Side-chain replacements in an antibody Fv modelled against a phage head-tail adaptor

An arginine in a charged loop was the most distinctive residue of the site, held in the starting model by both backbone and side-chain atoms of the antibody. The target was a putative SPP1-family phage head-tail adaptor from Rhizobiaceae. All structures and binding outcomes here were computer predictions, and none was measured.

Target sequence: MRTDTIDPGRMTARMELERPVDTPDGQGGISRAFVSAGALWTLIEPRVALITERAGEKIEHLEHDVWIRHRTDVSVGMRFRKGARLLAILSAFDPDESRRYLVCRCRETLR

Starting Fv: VH: QVQLVQSGSELKKPGASVRISCKASGYTFTKYTLNWVRQAPGQGLEWMGWINPENGKQTYAQAFTGRFVFSLDTSVNTAYLQINSLEAGDTAVYYCAREDHNYEEPETYWGQGTLVTVSS VL: QSALTQPPSASGSPGQSVTISCTGTSSDIGGFNFVSWYQQHPGSAPKLIIYEVDQRPSGVPDRFSGSKSGNTASLTVSGLQAEDEADYYCSSLTKDLQDVFGGGTKLTVL

The two are predicted to dock like this:
């Protein structure tokens, strides 16, 4: 289990939570857009830099734990946005089951 | 809607025990954690801890480990605070409270408070 | 003793602004943006007036505002009115996932 202790002084940011909206594109596929689910304060804890390869190119990802106040409307496929910075939500959990906060494991793709 | 109704005031002697109830209505009891908060006369608020009605998990602030016991009866949507071996310093108003962190307009819901007076 | 330090009292005349401070450490105020302010009138339970440092719940007048710098959070009450006379408490999440309150500030409207 991840430790419940947070390192003080980690970066905080006011970010937009966004929900995906998929619509048919008229050709058998989908067009994905995002709509706001509101702005909130986040505490971003960096975890790891990962490198993946696709077609011989290396793609760098940063993973973060993002702490927010507890809410039930957060799910995989949502993301946090601040300007061009996007943090895709991979999972979310309540670390001590107090229903006071939520930890979102997020991925940020650099390129 | 959301209401937390606490039991009435208590007058007790040192060494006795008291049990304060907090009956919830207007929401699904097991979906929200309840906090207990103490306020001694003329003093500020002290967070005592929380209990999660879904699974019974609970945490006490350091000052409240030992004589203070949280419990539940989910069949009647009620949380309890029991205080054992009462001391004069336990004289206070005790609140149960629920936070609503799960939408754009959060609220806190508080019981009306229960005064416990410990006097010989 | 409170984990968060507030002045025991503050005062202002109607129409003025008053700022109440709440000082903690890097393990609470300085570590998260989970800082709240509560208003409590005599004989009543506390009422949430600021959450997440600077956000107001619906129904709270916009003359209440919050901020934070380093390890100190602040509540500003502008355009003071008689009904603002109350006790004000800050609270914060700690790094150990505890909640802590300030000692409270009695605001007097002169």
């Amino acid at each position: 289990m991840r430790t419940d202790t947070i390192d003080p002084g980690r970066m905080t940011a006011r970010m937009e939570l966004e929900r995906p909206v998929d619509t048919p594109d008229g050709q058998g596929g989908i067009s994905r857009a995002f709509v706001s689910a509101g702005a909130l304060w986040t505490l971003i804890e960096p975890r790891v830099a990962l490198i993946t390869e696709r077609a011989g190119e290396k793609i760098e990802h940063l993973e973060h734990d993002v702490w927010i106040r507890h809410r039930t409307d957060v799910s995989v496929g949502m993301r946090f946005r601040k300007g061009a910075r996007l943090l895709a939500i991979l999972s979310a959990f309540d670390p001590d089951e107090s229903r006071r906060y939520l930890v979102c494991r997020c991925r940020e793709t650099l390129r | 809607q959301v209401q937390l109704v606490q039991s009435g005031s208590e007058l007790k002697k040192p060494g006795a025990s008291v049990r304060i109830s907090c009956k919830a209505s207007g929401y699904t009891f097991t979906k929200y954690t309840l906090n207990w908060v103490r306020q001694a006369p003329g003093q500020g608020l002290e967070w005592m801890g929380w209990i999660n009605p879904e699974n019974g998990k609970q945490t006490y602030a350091q000052a409240f480990t030992g004589r203070f016991v949280f419990s539940l009866d989910t069949s009647v949507n009620t949380a309890y605070l029991q205080i054992n071996s009462l001391e004069a310093g336990d004289t206070a108003v005790y609140y149960c409270a629920r936070e609503d962190h799960n939408y754009e307009e959060p609220e806190t819901y508080w019981g009306q408070g229960t005064l416990v007076t410990v006097s010989s | 003793q409170s984990a968060l330090t507030q002045p025991p009292s503050a005062s202002g005349s109607p129409g003025q602004s008053v700022t109440i401070s709440c000082t903690g450490t890097s393990s609470d105020i300085g570590g998260f943006n989970f800082v709240s302010w509560y208003q409590q009138h005599p004989g009543s339970a506390p009422k949430l007036i600021i959450y997440e440092v600077d956000q107001r719940p619906s129904g709270v007048p916009d003359r209440f505002s919050g901020s934070k710098s380093g390890n100190t959070a602040s509540l500003t009450v502008s355009g003071l009115q008689a009904e603002d006379e109350a006790d004000y408490y800050c609270s914060s999440l700690t790094k150990d996932l505890q909640d802590v309150f300030g000692g409270g500030t009695k605001l007097t409207v002169l």

Numbering runs sequentially along each chain. Antibody residues are marked HC (heavy chain) or LC (light chain), and unmarked residues belong to the target. Initially, CDR-H1 and CDR-H2 gripped Glu97, Ser98 and that arginine, Arg99, while the light chain reached Arg100 and Tyr101 and covered the strands bearing Trp41 and Arg69. Each mutant was made from, and compared with, the best design so far, called the baseline.

LC Asp54Gly with LC Asp99Glu left predicted binding about the same, and the baseline was kept. The glycine in CDR-L2 gave up a hydrogen bond to Trp41, while the glutamate in CDR-L3 preserved the salt bridge to Arg100. LC Lys95 and LC Leu97 gained contacts with Ile6. Either acid apparently could serve Arg100, although gains and losses may have cancelled.

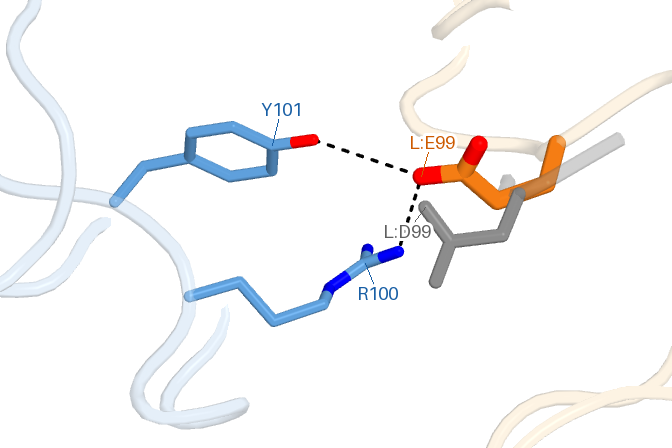
LC Asp99Glu beside Arg100 and Tyr101, with the old side chain gray, the new one orange and target residues blue. Dashes in these pictures mark polar contacts in a single prediction; the description keeps to bonds found in a majority of the models.

HC Asn102Arg with LC Glu52Ser was predicted to weaken binding greatly, and the pair was discarded. No reliable pose emerged. HC Asn102 in CDR-H3 had made no steady contact, whereas LC Glu52 in CDR-L2 had formed salt bridges with Arg14 and Arg69 and a backbone hydrogen bond to Trp41. Removing an acid from between arginines was the likelier cause, though it was not tested alone.

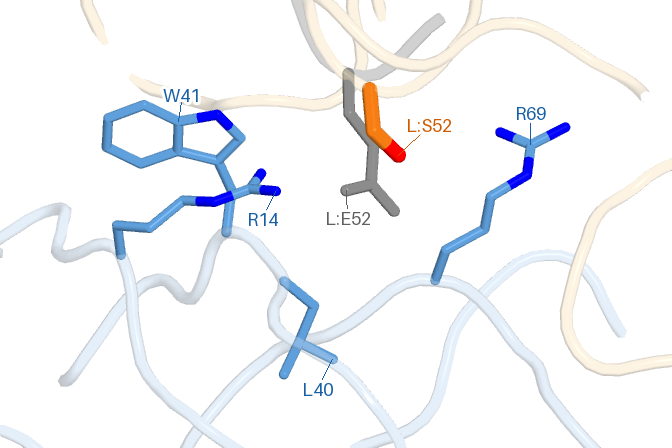
LC Glu52Ser with Arg14, Leu40, Trp41 and Arg69.

HC Lys57Arg and HC His101Asn together made little difference to predicted binding and were not retained. The arginine in CDR-H2 lay against Glu97, as the lysine had, and added a salt bridge. In CDR-H3, the histidine had only grazed the target, while the asparagine rested on His70 and hydrogen-bonded to the Arg99 backbone. These extra contacts brought no evident benefit.

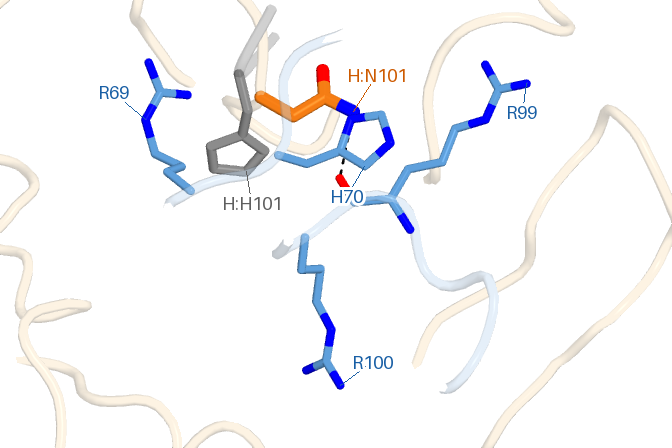
HC His101Asn with Arg69, His70, Arg99 and Arg100.

LC Ser26Met in CDR-L1 was essentially neutral for predicted binding, so the baseline stood. The serine had no steady partner, and the methionine merely brushed Pro8, although LC Asn33 gained a hydrogen bond to Thr12. The position seemed too peripheral for a longer hydrophobic side chain to bury much surface.

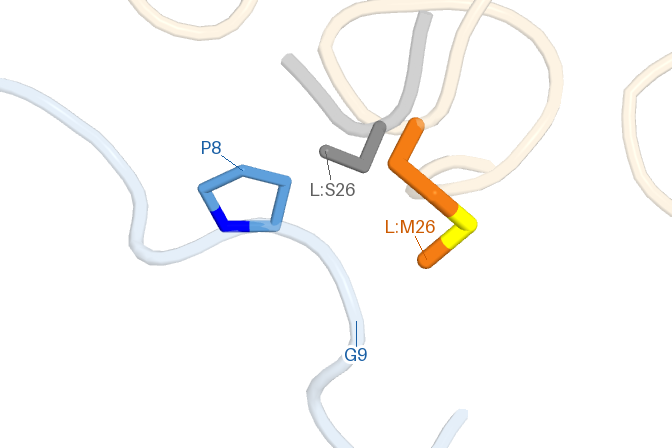
LC Ser26Met near Pro8 and Gly9.

HC Tyr103Gly in CDR-H3 was predicted to strengthen binding and became the baseline. The tyrosine had made no steady contact, but the glycine formed a backbone hydrogen bond to Arg71. Losing the ring, or gaining glycine's conformational freedom, probably let the main chain approach the target.

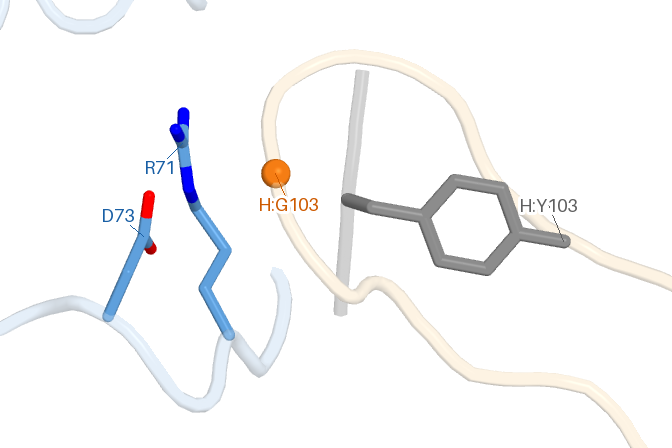
HC Tyr103Gly with Arg71 and Asp73.

With HC Glu99Tyr and LC Asp99Trp, predicted binding weakened sharply, and the mutant was dropped. It could not be placed on the target with confidence. HC Glu99 in CDR-H3 had lacked a steady contact, while LC Asp99 had paired with Arg100. Exchanging both acids for bulky aromatics may have spoiled charge matching and fit, but their shares could not be separated.

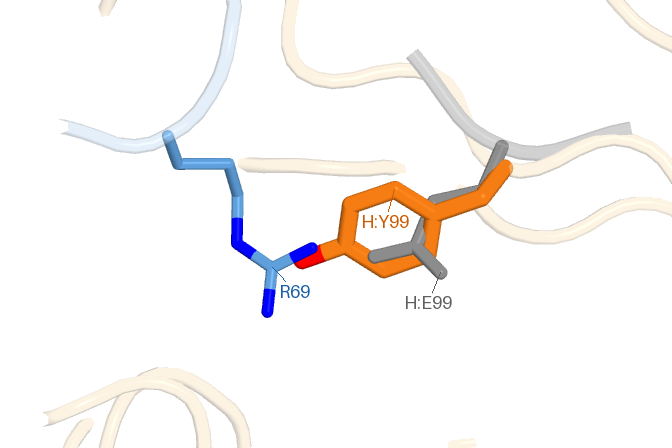
HC Glu99Tyr near Arg69, with the mutant laid onto the earlier design's pose.

LC Ser26Val with LC Asp99Lys was also predicted to weaken binding greatly and was rejected. Again the pose was uncertain. The serine had only skimmed Ile6, whereas the lysine put a positive charge where an acid had met Arg100. Repulsion was a plausible explanation, though the valine could have contributed.

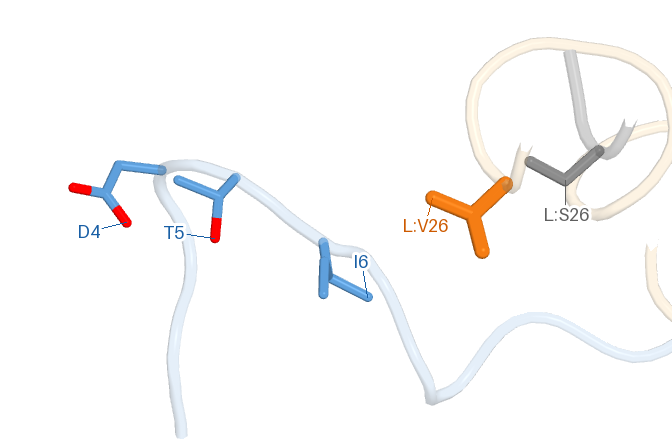
LC Ser26Val near Asp4, Thr5 and Ile6.

HC Glu104Arg with LC Phe34Ala weakened predicted binding and was not carried forward. The arginine in CDR-H3 kept the glutamate's contact with Gly38 and extended to Ala37. The alanine in CDR-L1 no longer reached Ile68 or Arg69, on which the phenylalanine had rested, and LC Phe32 lost Trp67. Reduced aromatic packing could explain the result, as could an added positive charge facing an arginine-rich surface.

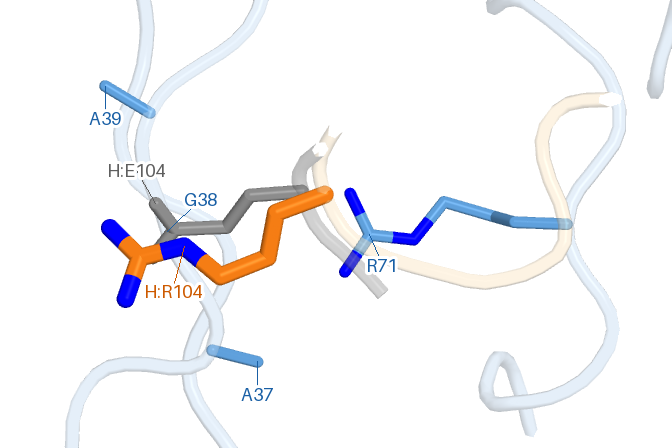
HC Glu104Arg with Ala37, Gly38, Ala39 and Arg71.

HC Asn52Thr in CDR-H2 was predicted to weaken binding, and the asparagine stayed. Its amide had hydrogen-bonded to Arg99 and the Glu97 backbone, while threonine made only glancing contact with that loop. HC Trp50 gained packing on Arg100, but HC Thr30 lost its bond to Arg99, HC Thr33 its packing on Ser98, and LC Phe32 its contact with Trp67. The amide, both a donor and an acceptor, appeared to hold the loop in register in a way the shorter, branched side chain could not.

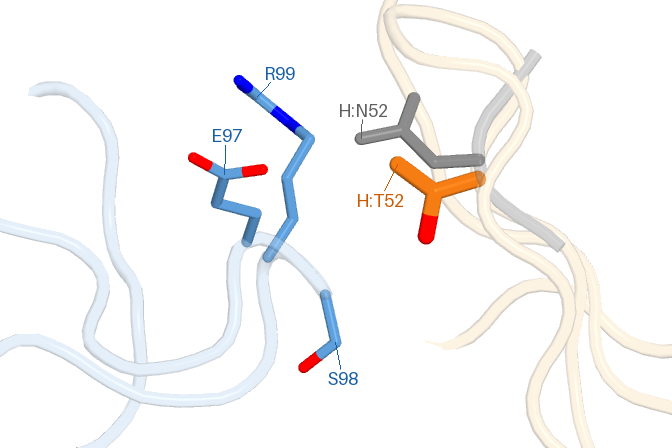
HC Asn52Thr with Glu97, Ser98 and Arg99.

HC Asn102Lys with LC Gly31Phe was predicted to strengthen binding greatly, and both entered the baseline. The lysine stayed marginal, brushing Asp73 as well as Thr72. In CDR-L1, where glycine had hardly reached Thr12 and Leu43, the phenylalanine packed against Arg10 and Leu43. HC Asp100 gained a hydrogen bond to His70, HC His101 a main-chain bond with Thr72, and HC Thr33 packing on Arg99, while LC Asn33 lost packing on Thr12 and LC Gln55 its bond to Arg14. Covering the leucine and better seating of CDR-H3 could both have helped, and neither replacement was isolated.

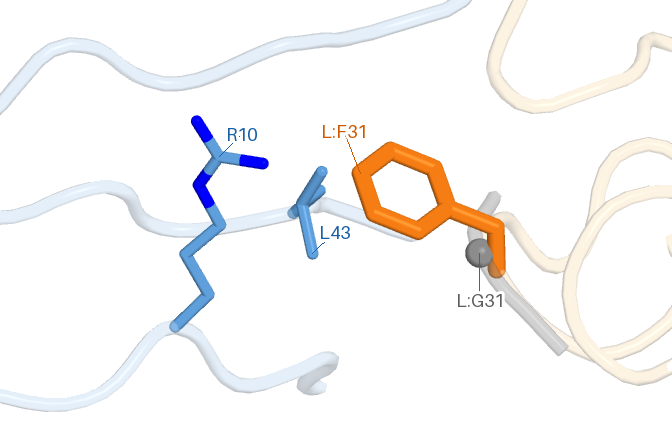
LC Gly31Phe with Arg10 and Leu43.

Predicted binding weakened with LC Asn33Ala in CDR-L1, which was set aside. Alanine still lay against Trp41, so the direct contact did not explain the loss. However, LC Phe34 left Trp41, HC Glu104 left Gly38, and HC Asp100 lost its bond to His70, suggesting that the asparagine helped position the surrounding interface.

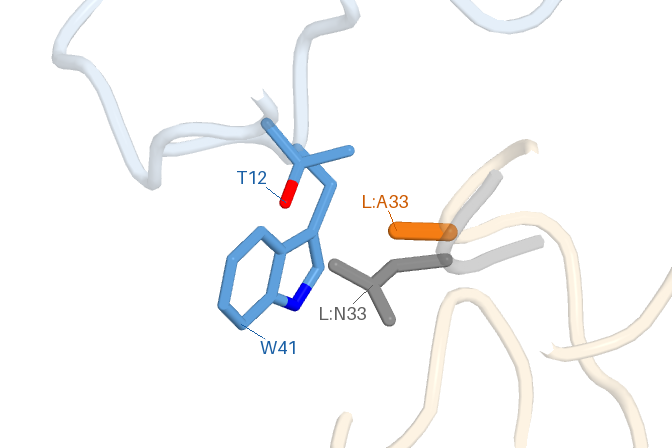
LC Asn33Ala with Thr12 and Trp41.

HC Asn55Phe in CDR-H2 had no clear effect on predicted binding and was not adopted. A hydrogen bond to Glu97 gave way to ring packing on the same residue. HC Thr33 lost packing on Arg99, and LC Lys95 was no longer close to the like-charged Arg10. The position seemed to accept polar or aromatic contact.

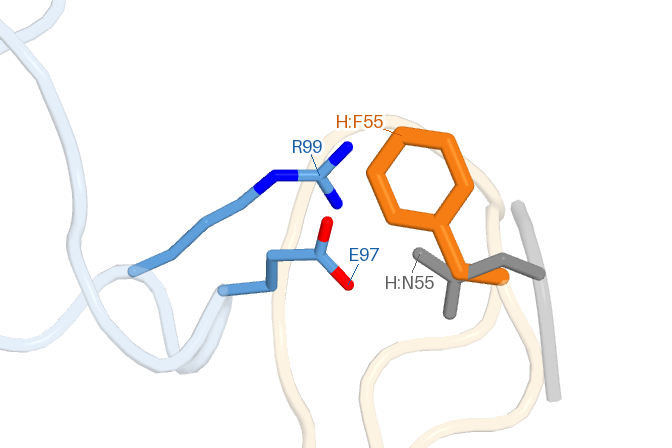
HC Asn55Phe with Glu97 and Arg99.

On its own, LC Asp99Trp was predicted to weaken binding, and the aspartate remained. The salt bridge to Arg100 disappeared, and the indole scarcely met the arginine. LC Glu52 gained packing on Trp41, but HC His101 lost its contacts with Arg71 and Thr72. Together with the tolerated glutamate and the poor outcome of the lysine-containing mutant, this pointed to a preference for negative charge.

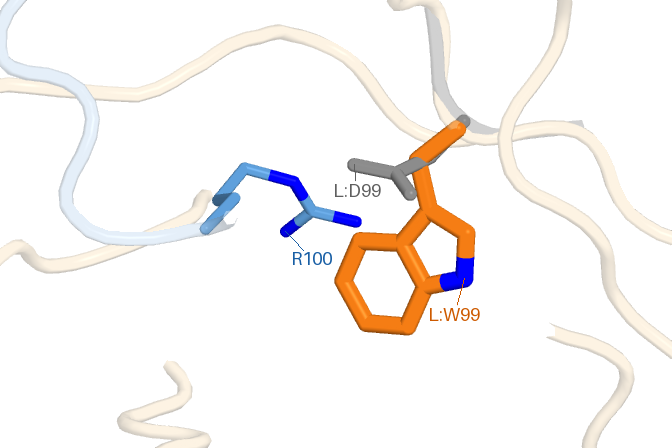
LC Asp99Trp beside Arg100, with the old binder laid onto the new pose.

HC Asp100Glu in CDR-H3 left predicted binding roughly unchanged, and the baseline was kept. The longer acid lost the hydrogen bond to His70 and found no steady partner, while HC Thr33 and HC Trp50 lost packing on Arg99 and Asp96, respectively. Those contacts appeared dispensable.

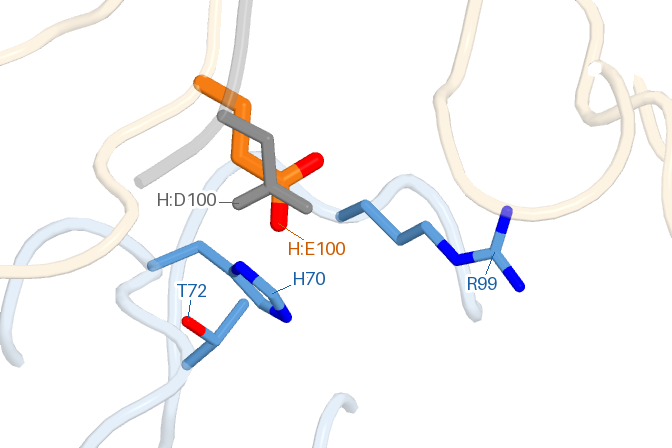
HC Asp100Glu near His70, Thr72 and Arg99.

LC Leu93Phe with LC Leu97Val, both in CDR-L3, strengthened predicted binding and formed the new baseline. The phenylalanine added Arg100 to the leucine's contact with Tyr101. The valine gave up Trp67 but kept the packing on Tyr101 and the backbone bond to Arg100. Framework HC Trp47 now met Arg100, HC Glu54 packed on Arg99 and LC Glu52 on Trp41, while HC Thr33 lost Arg99 and HC Asp100 lost His70. A larger ring with a smaller neighbour may have enclosed Arg100 better, though only the pair was tested.

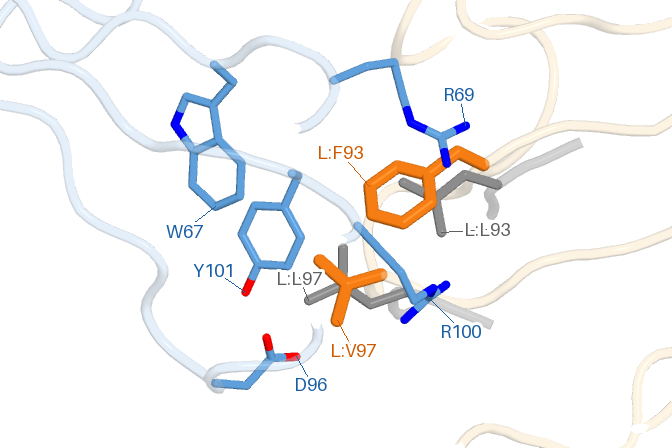
LC Leu97Val and LC Leu93Phe with Trp67, Arg69, Asp96, Arg100 and Tyr101.

A large drop in predicted binding followed HC Thr33Gln with HC Trp50Tyr, and neither was kept. In CDR-H1, the threonine's hydrogen bond to the Ser98 backbone gave way to a glutamine bond to the Glu97 backbone and packing on Ser98 and Arg99. The tyrosine in CDR-H2 retained the tryptophan's partners, Ser98 and Arg100. HC Asn35 and HC Lys102 gained bonds to Arg100 and Thr72, but HC Asn52 lost its bond to Arg99, and HC Glu54 and HC Lys57 their packing on Arg99 and Glu97. The pair probably disturbed the fit of this loop against CDR-H2.

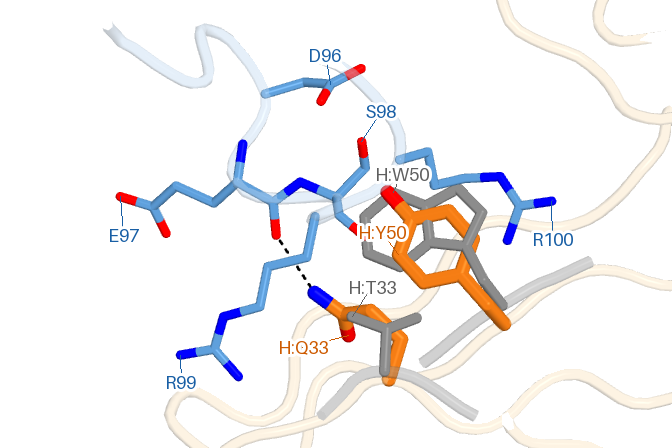
HC Trp50Tyr and HC Thr33Gln with Asp96, Glu97, Ser98, Arg99 and Arg100.

HC Gly103Trp with LC Asn33Leu was predicted to weaken binding severely and was discarded. No dependable pose was found. The glycine had bonded to Arg71 through its backbone, and the asparagine had bonded to Thr12 and rested on Trp41. Either replacement could have been responsible, since tyrosine at the first position and alanine at the second had each fared worse than these residues.

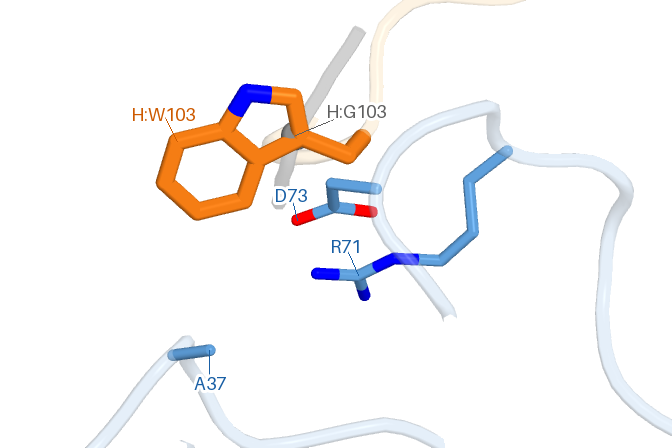
HC Gly103Trp near Ala37, Arg71 and Asp73.

The best design combined HC Asn102Lys, HC Tyr103Gly, LC Gly31Phe, LC Leu93Phe and LC Leu97Val. Its interface was modelled with confidence, and it was predicted to bind far more strongly than the starting Fv.

Final Fv: VH: QVQLVQSGSELKKPGASVRISCKASGYTFTKYTLNWVRQAPGQGLEWMGWINPENGKQTYAQAFTGRFVFSLDTSVNTAYLQINSLEAGDTAVYYCAREDHKGEEPETYWGQGTLVTVSS VL: QSALTQPPSASGSPGQSVTISCTGTSSDIGFFNFVSWYQQHPGSAPKLIIYEVDQRPSGVPDRFSGSKSGNTASLTVSGLQAEDEADYYCSSFTKDVQDVFGGGTKLTVL

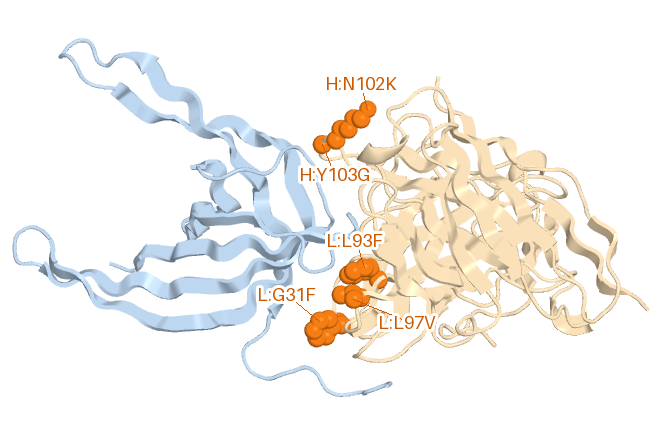
The final complex, with the target pale blue, the binder pale orange and side chains differing from the start as orange spheres.

Overall, the predictions favored an acid at LC 99 opposite Arg100, asparagine at HC 52 against the Glu97 to Arg99 loop, glycine at HC 103 beside Arg71, and asparagine at LC 33 by Thr12 and Trp41. Paired replacements supported, less directly, phenylalanines at LC 31 over Leu43, LC 34 over Ile68 and Arg69, and LC 93 over Arg100 and Tyr101, with valine at LC 97 and lysine at HC 102. They likewise favored keeping LC Glu52 near Arg14, and HC Thr33 and HC Trp50 around Ser98. HC 55 and HC 100 tolerated the changes tried, as LC 26 did methionine. The predictions argued against removing acids that faced arginines, placing bulk at HC 103, trimming the contact side chains of CDR-L1, and reshaping the pocket that held the Arg99 loop.